Target, the bacterial small ribosomal subunit protein bS20: MRNRMNKSKMKTVIHKLDEAVAAGSSDEAKEALRKAISVVAKTASKGTIHKKNASRKISRLTKRVNAMTAAA

Starting binder, a nanobody (VHH): QVQLVESGGGLVQAGGSLRLSCAASGFTVSDNNMYWYRQAPGKEREWVAAIYKYSGRTRYADSVKGRFTISRDNAKNTVYLQMNSLKPEDTAVYYCNVLVWEDDDGPYDYWGQGTQVTVSA

Modelled complex:
Amino acid sequence: MRNRMNKSKMKTVIHKLDEAVAAGSSDEAKEALRKAISVVAKTASKGTIHKKNASRKISRLTKRVNAMTAAA
Amino acid sequence: QVQLVESGGGLVQAGGSLRLSCAASGFTVSDNNMYWYRQAPGKEREWVAAIYKYSGRTRYADSVKGRFTISRDNAKNTVYLQMNSLKPEDTAVYYCNVLVWEDDDGPYDYWGQGTQVTVSA
């Protein structure tokens, strides 16, 4: 149950990030990225996911958001 | 097993048109936001276009608005990028992308192999 709640919270913040990227809003995506990084890192510190998995998710999410500002 | 396969790239003269395809398997394209990105030589990867899950509403980078159209064919589970009025600056490898939602360790970030588009002056 606690691991399901922790994974659900992580899914929620990443879902919000995905919506911001789909909307083409780099400012909203950057804000959602900050929140997603915090939640993913916290999920790993609770042992719900491996630290290497968390680092990979953070790196990949960061690259997605950075790609929105590279076009400017 | 999630797989994205891009096709349709090639060499085209400026002002020309190309249609890229992204054949997807292992998930339903209409249930996910789908994206096109591109990467020019020596540059960072650039977000190009998105199509919203379910509704199919579309969004574009300012550099391609009015020239590019993202679409999907749900029966073929395929996403397209129609590229018109192509410019040398559009020269890049174009990537199809999705973030797939799963119960345990998701979401997972999937990319195709890319398809090369070269626009000659």
């Amino acid at each position: 149950m606690r691991n399901r709640m922790n994974k659900s919270k992580m899914k929620t913040v990443i879902h919000k990030l995905d919506e911001a990227v789909a909307a083409g809003s780099s400012d909203e995506a950057k804000e959602a990225l900050r929140k997603a990084i915090s939640v993913v890192a916290k999920t790993a510190s609770k042992g719900t996911i491996h630290k290497k998995n968390a680092s990979r998710k953070i790196s990949r999410l960061t690259k997605r958001v950075n790609a929105m500002t590279a076009a400017a | 097993q999630v797989q994205l396969v891009e096709s349709g790239g090639g060499l085209v003269q400026a002002g020309g048109s190309l249609r890229l395809s992204c054949a997807a398997s292992g998930f339903t394209v209409s249930d996910n936001n789908m994206y096109w990105y591109r990467q020019a030589p020596g540059k960072e990867r650039e977000w190009v276009a998105a199509i919203y899950k379910y509704s199919g509403r579309t969004r574009y980078a300012d550099s391609v608005k009015g020239r590019f159209t993202i679409s999907r064919d749900n029966a073929k589970n395929t996403v397209y990028l129609q590229m018109n009025s192509l410019k040398p600056e559009d020269t890049a490898v174009y990537y199809c992308n999705v973030l797939v939602w799963e119960d345990d360790d998701g979401p997972y970030d999937y990319w195709g192999q890319g398809t090369q588009v070269t626009v000659s002056a």

The site was a largely helical surface of bS20. One stretch presented the target's basic K7 and K11, then I14 and H15, the acidic D18 and E19, and a patch of small residues from V21 to the loop residue G24. Another contributed K57, R60, R64, A67 and M68. All three CDRs of the nanobody and part of its framework met this surface. Numbering runs sequentially along each chain and follows no antibody scheme.

All structures and binding effects here were model predictions, and experiments might show something different. Each round made one or more replacements in the best design so far, called the template, and was judged against it.

The first round made N33I in CDR1, where the asparagine hydrogen-bonded to the target's D18 and E19 and rested against A22. The replacement was predicted to be neutral, so the starting design remained the template. Isoleucine packed against all three residues, and the binder's K53 gained a hydrogen bond to the target's H15. These gains may have offset the lost polar contacts.

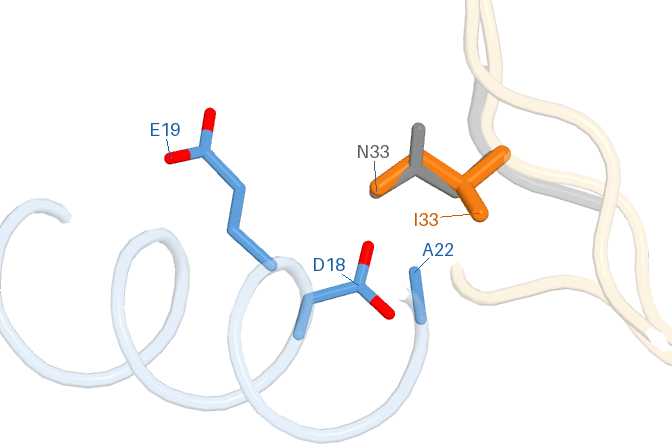
N33I beside the target's D18, E19 and A22, with the old side chain gray, the new one orange and target residues blue. These views use one predicted model apiece and draw its polar contacts as dashes; the text counts only contacts that most of the models share.

Round 2 made D109E in CDR3, at an aspartate that formed a salt bridge with the target's R64. Predicted binding was stronger, and this variant became the template. Glutamate kept the same salt bridge, so the contacts alone did not explain the gain. Its extra methylene may have let the carboxylate reach the arginine with less strain.

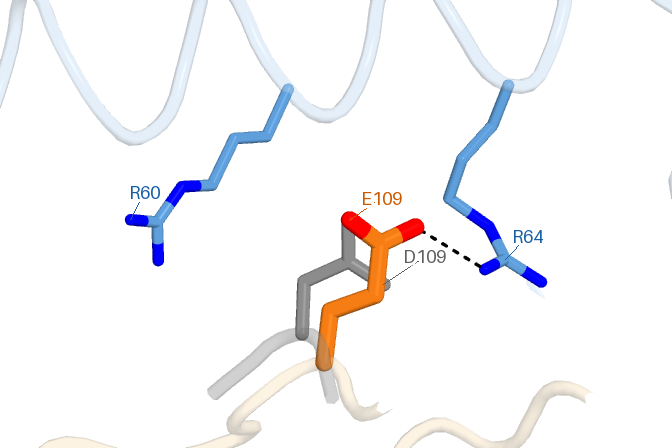
D109E with the target's R60 and R64.

In round 3, D105Y removed a CDR3 aspartate that paired with the target's K7. Predicted affinity was about the same, and the edit was set aside. The salt bridge disappeared, as did a hydrogen bond from the backbone of the binder's D103 to the target's K11, while the backbone of Y105 bonded to the target's K57. Exposed salt bridges compete with water, which may be why this one was dispensable.

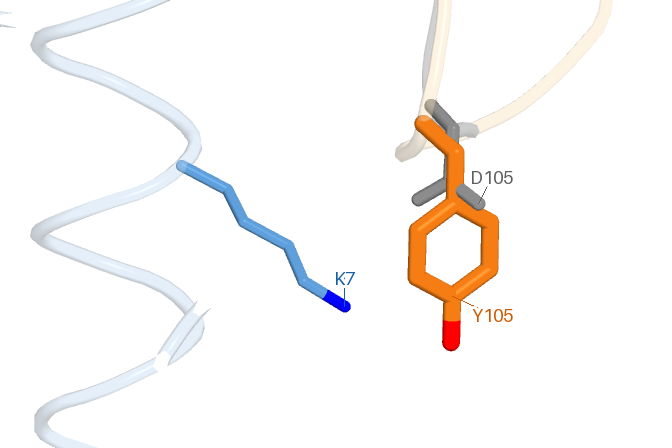
D105Y near the target's K7.

Round 4 combined Y52W/L99Y. In CDR2, Y52 lay against the target's A22 and A23 and hydrogen-bonded to the A23 backbone, while L99 in CDR3 touched the target's D18 and R64. The pair was predicted to be strongly deleterious and was discarded. Tryptophan contacted E19, A22 and A23 without the hydrogen bond, and the new tyrosine reached I14, L61 and R64. The larger rings may have fitted poorly despite touching more of the target, though neither could be blamed individually.

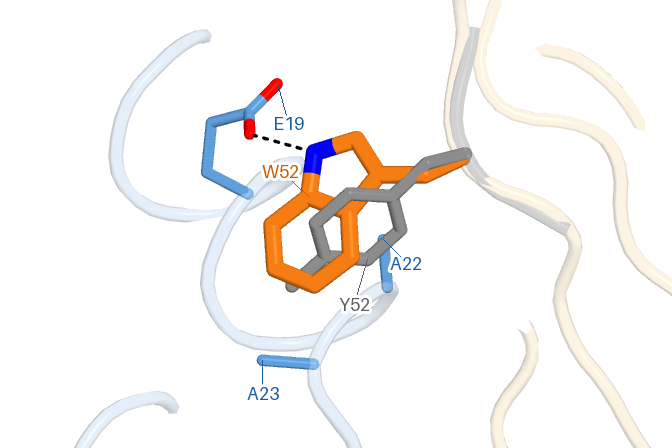
Y52W with the target's E19, A22 and A23.

Round 5 tested N33G, at an asparagine whose steady contact in the current template was with the target's A22. Predicted binding was far weaker, and the asparagine stayed. The variant could not be placed on the target with confidence. Since isoleucine had been tolerated, the likely problem was having no side chain, which would leave a gap and loosen CDR1.

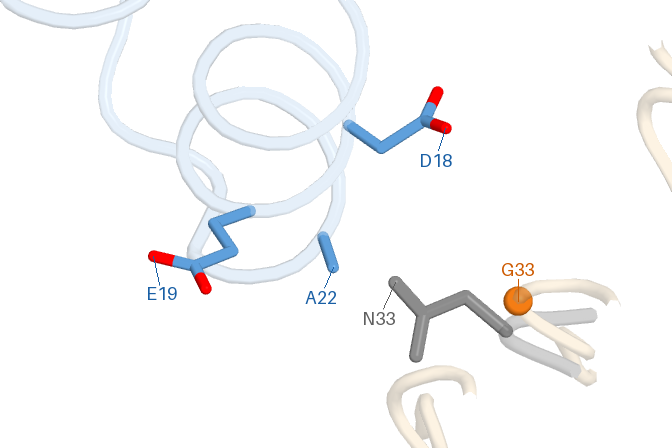
N33G with the target's D18, E19 and A22.

The CDR2 replacement K53V followed in round 6. The lysine formed a salt bridge with the target's E19 and a hydrogen bond with H15. This change was predicted to be severely damaging and was rejected. No reliable binding arrangement emerged, plausibly because a short, uncharged valine could supply neither interaction.

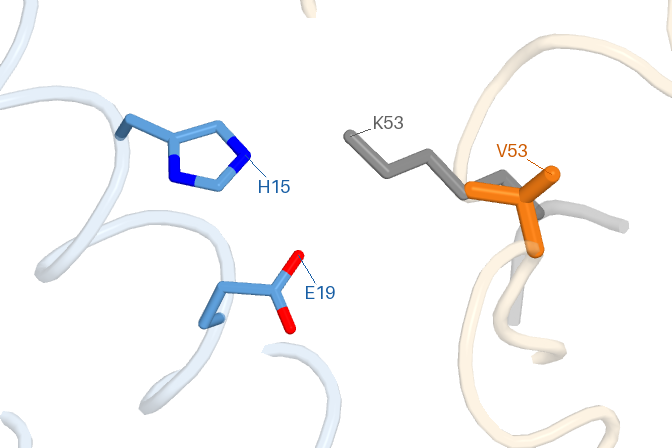
K53V laid onto the earlier design's pose, with the target's H15 and E19.

Round 7 made D31S at a CDR1 position with no consistent target contact. The predicted effect was neutral, leaving the template unchanged. Serine also stayed clear of the target, which probably explained the indifference. In the binder's framework, W47 gained contact with the target's A67 and E46 lost contact with A71.

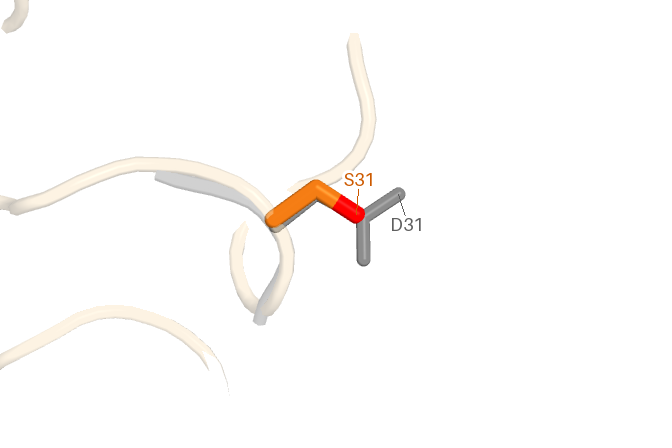
D31S, with no target residue close enough to be drawn.

Round 8 paired R59Y/D104L. The CDR2 arginine rested on the target's A23 and hydrogen-bonded to its backbone, whereas D104 in CDR3 only grazed the target's K11. Predicted affinity was much lower, and both edits were dropped. The modelled complex was too uncertain to show new contacts. The arginine had more interactions to lose, but this round could not separate the two replacements.

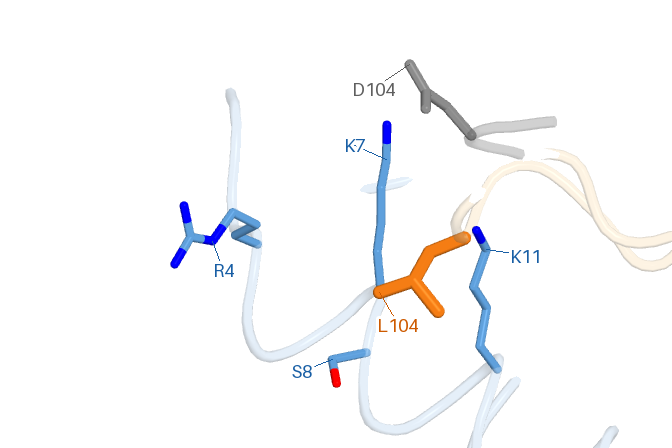
D104L laid onto the earlier design's pose, with the target's R4, K7, S8 and K11.

In round 9, P107A replaced a CDR3 proline that sat against the target's I14. Binding was predicted to be much weaker, so proline was retained. The alanine variant had no dependable placement. Proline both offers a nonpolar surface and restricts the backbone, and losing that restraint may have unsettled the loop.

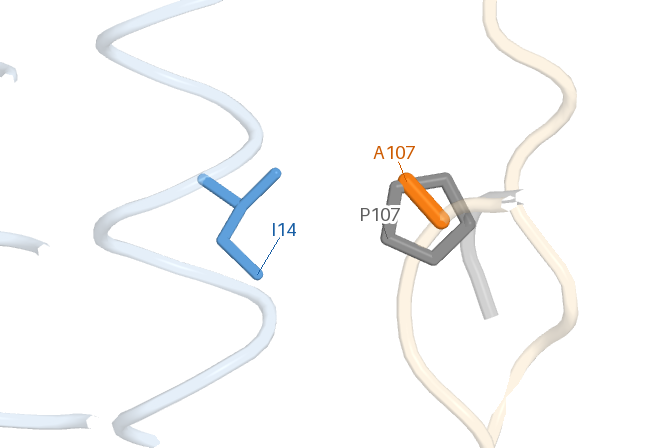
P107A laid onto the earlier design's pose, with the target's I14.

Round 10 made R59I on its own, removing the arginine that packed against the target's A23 and bonded to its backbone. It was predicted to be highly deleterious and was not kept. Again the binder's position on the target was unresolved. Isoleucine cannot donate a side-chain hydrogen bond, and tyrosine has a very different shape from arginine, so both results were consistent with a need for a long, flexible donor here.

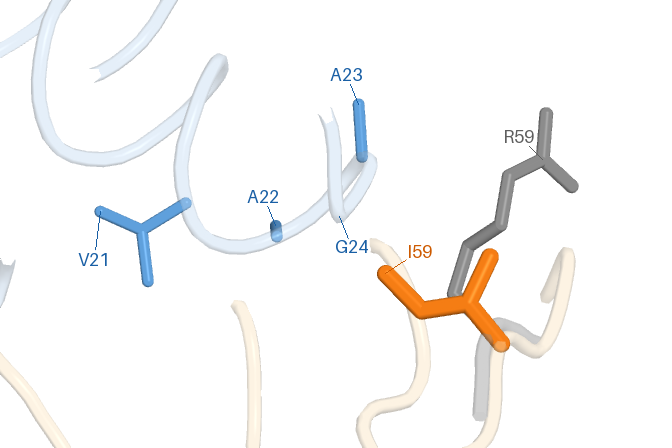
R59I with the target's V21, A22, A23 and G24.

Round 11 introduced N97Y at the base of CDR3, where the asparagine hydrogen-bonded to the target's R64. The variant had far lower predicted affinity and was abandoned. No trustworthy complex was obtained. A bulky ring may have crowded the space where the arginine met the binder's N97 and E109.

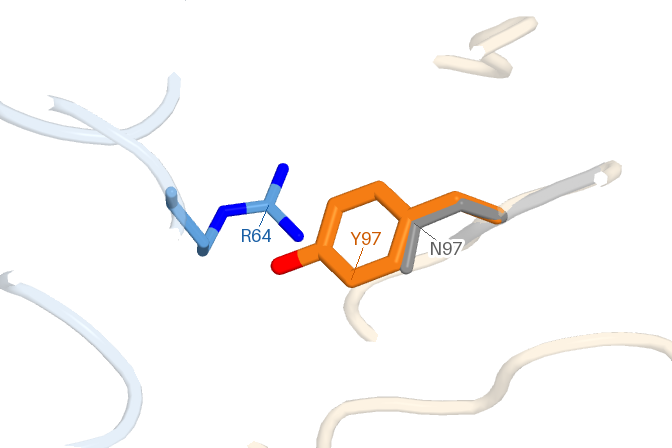
N97Y laid onto the earlier design's pose, with the target's R64.

Round 12 returned to the proline resting on the target's I14, this time with P107F. The replacement was predicted to be very damaging, and the template stood. Its binding mode was uncertain too. With both a smaller and a larger nonpolar residue faring badly, proline's shape and backbone restraint seemed to matter more than hydrophobicity alone.

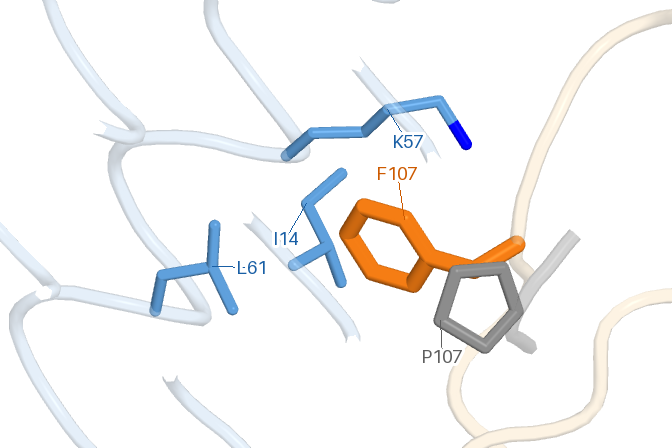
P107F with the target's I14, K57 and L61.

Round 13 combined N33H/W101F. N33 touched the target's A22, while W101 in CDR3 spread across the target's K11, I14, H15 and D18 and hydrogen-bonded to D18. Together the replacements were predicted to be beneficial, and both entered the template. Histidine packed against D18, E19 and A22 and hydrogen-bonded to E19. Phenylalanine still covered I14, H15 and D18, but lost the K11 contact and the hydrogen bond.

Elsewhere, the binder's W47 picked up the target's A67, and the backbone of P107 bonded to the target's K57. Histidine may have suited the acidic patch by offering both a packing surface and a donor, while the smaller ring at 101 may have sat more comfortably. Neither edit was tested alone, so the credit belonged to the pair.

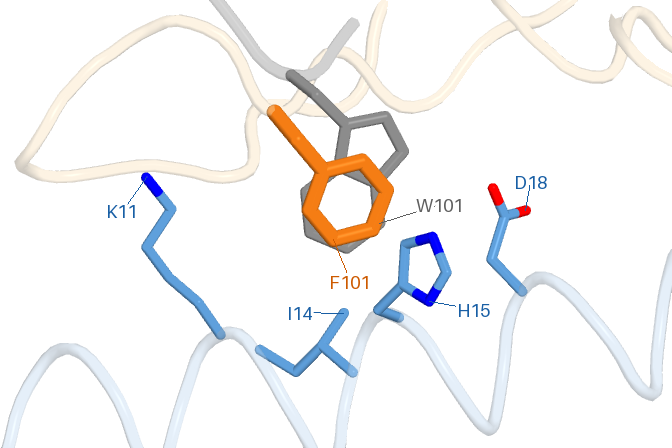
W101F with the target's K11, I14, H15 and D18.

Round 14 made L99F/F101G in CDR3. The leucine touched the target's D18, and the phenylalanine lay over I14, H15 and D18. Predicted binding became far weaker, and the pair was rejected. The model could not settle on a convincing complex. Removing the ring at 101 probably cost packing, and adding one at 99 may have caused crowding, but the effects could not be told apart.

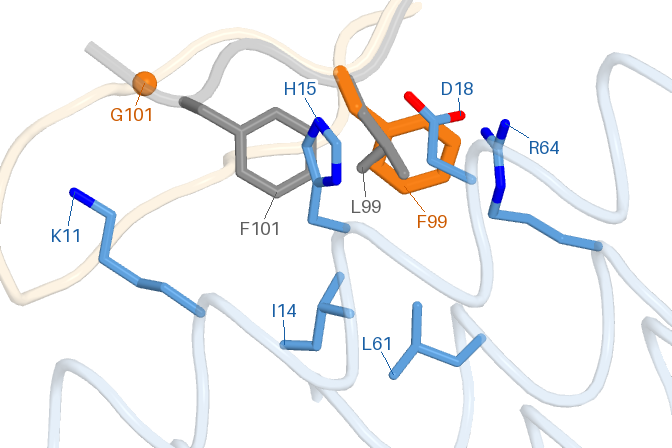
L99F/F101G laid onto the earlier design's pose, with the target's K11, I14, H15, D18, L61 and R64.

In round 15, Y52Q replaced a tyrosine that by now touched only the target's A22. This was predicted to be advantageous, and the variant became the template. Glutamine kept that packing and added a hydrogen bond to the A22 backbone, although the bond between the binder's P107 backbone and the target's K57 was lost. Alanines leave the nearby backbone accessible, and a slender amide may have reached it more easily than a tyrosine or tryptophan ring.

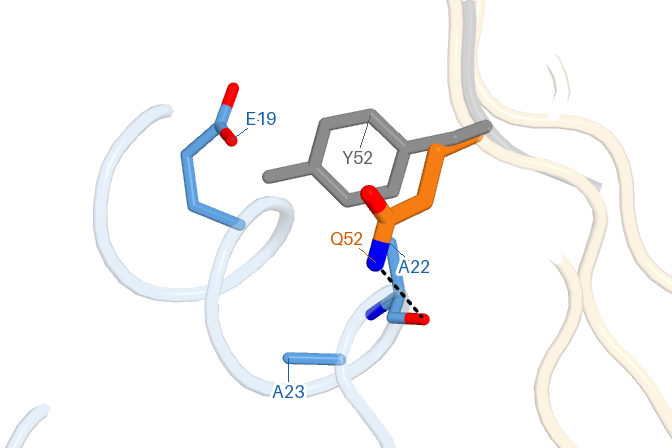
Y52Q with the target's E19, A22 and A23.

Round 16 tried L99G, removing the leucine side chain that contacted the target's D18. The change was predicted to be tolerated, with no clear gain, and was not adopted. The glycine backbone and the binder's Y35 hydrogen-bonded to the target's R64, and the binder's V100 and E44 touched the target's H15 and A72, respectively. Meanwhile, the binder's K53 lost its bond to H15, N97 its bond to R64, and F101 its contact with I14. The rearrangement apparently balanced out, suggesting that position 99 did not need bulk.

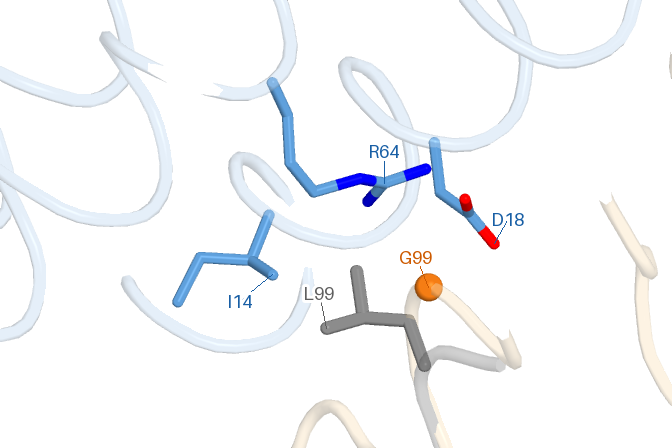
L99G with the target's I14, D18 and R64.

Round 17 made D104Y, at an aspartate that only brushed the target's K7 and K11. Predicted affinity was essentially unchanged, as was the template. Tyrosine made the same glancing contacts. This tolerance suggested that R59Y had been the more likely culprit in round 8, although D104L was never tested alone.

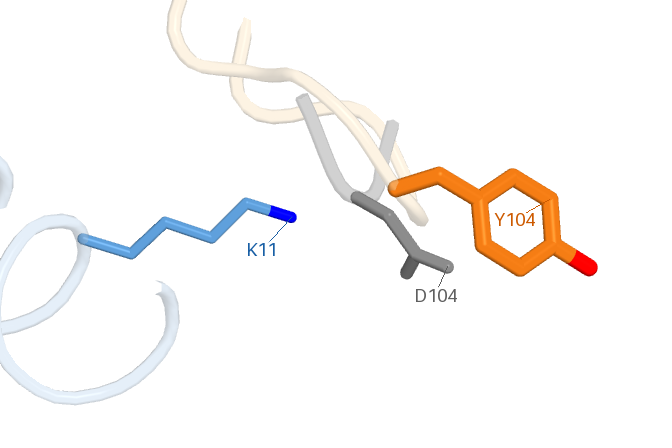
D104Y near the target's K11.

V100I, in round 18, altered a CDR3 valine that had no lasting contact with the target. It was predicted to be neutral and was not carried forward. Isoleucine made no steady contact either, so its extra carbon presumably had nothing to pack against.

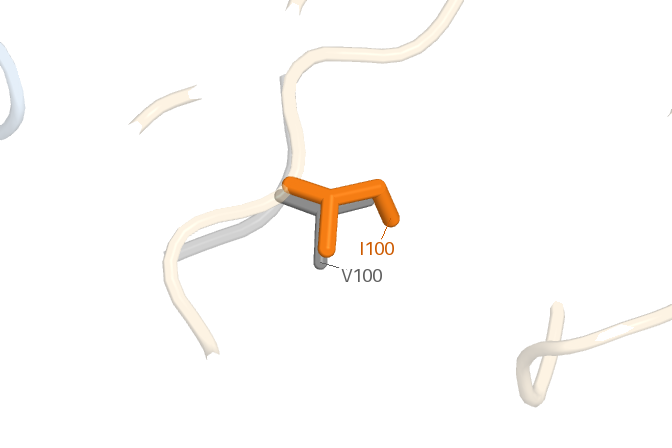
V100I, with no target residue near enough to be shown.

Round 19 made R57K in the binder's CDR2, where the arginine did not consistently touch the target. Predicted binding stayed about level, and the arginine remained. Lysine likewise stayed out of the interface and preserved the charge, probably leaving the target's surroundings much as they were.

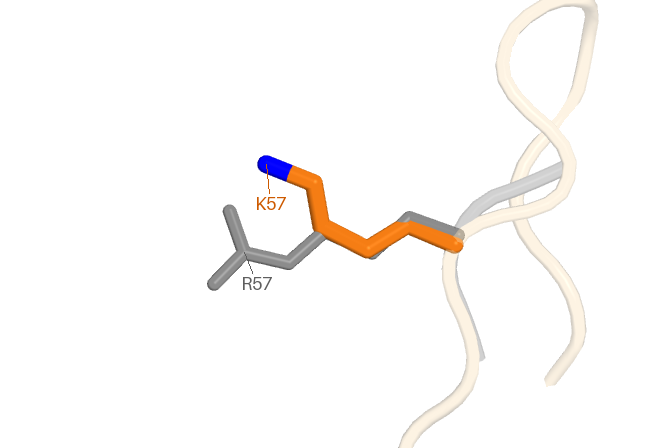
The binder's R57K, with no target residue within drawing range.

The best design overall was the template from round 15, carrying N33H/Y52Q/W101F/D109E. Its predicted binding was far stronger than that of the starting nanobody, and its interface was modelled with confidence.

Final binder: QVQLVESGGGLVQAGGSLRLSCAASGFTVSDNHMYWYRQAPGKEREWVAAIQKYSGRTRYADSVKGRFTISRDNAKNTVYLQMNSLKPEDTAVYYCNVLVFEDDDGPYEYWGQGTQVTVSA

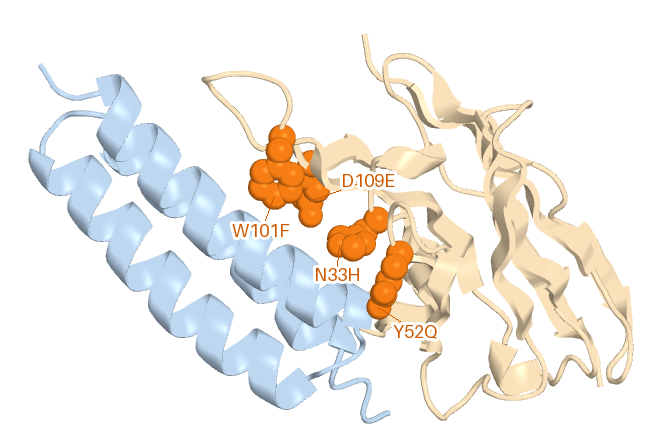
The whole final complex, with the target pale blue, the binder pale orange and the side chains that differ from the start as orange spheres.

For this target, the predictions favored hydrogen-bond donors facing the acidic D18 and E19: a long, positive lysine at binder position 53 and a histidine at 33, the latter introduced together with phenylalanine at 101 over the target's I14 and H15. At the target's A22 and A23, they favored flexible polar side chains able to reach the backbone, namely glutamine at 52 and arginine at 59. The target's R64 was best met by glutamate at 109 and a compact asparagine at 97, and I14 by proline at 107. The binder's Y35, Y37, W47 and A50 also supported the modelled interface, but were never varied.

The predictions argued against glycine at binder position 33, branched nonpolar residues at 53 or 59, a large ring at 97, and replacing P107. Tryptophan at 52, aromatics at 99 and glycine at 101 also called for caution, although each appeared only in a paired edit. The single replacements tried at 31, 57, 99, 100, 104 and 105 made little predicted difference. What the predictions favored were side chains whose length and polarity matched their partners at positions already touching the target.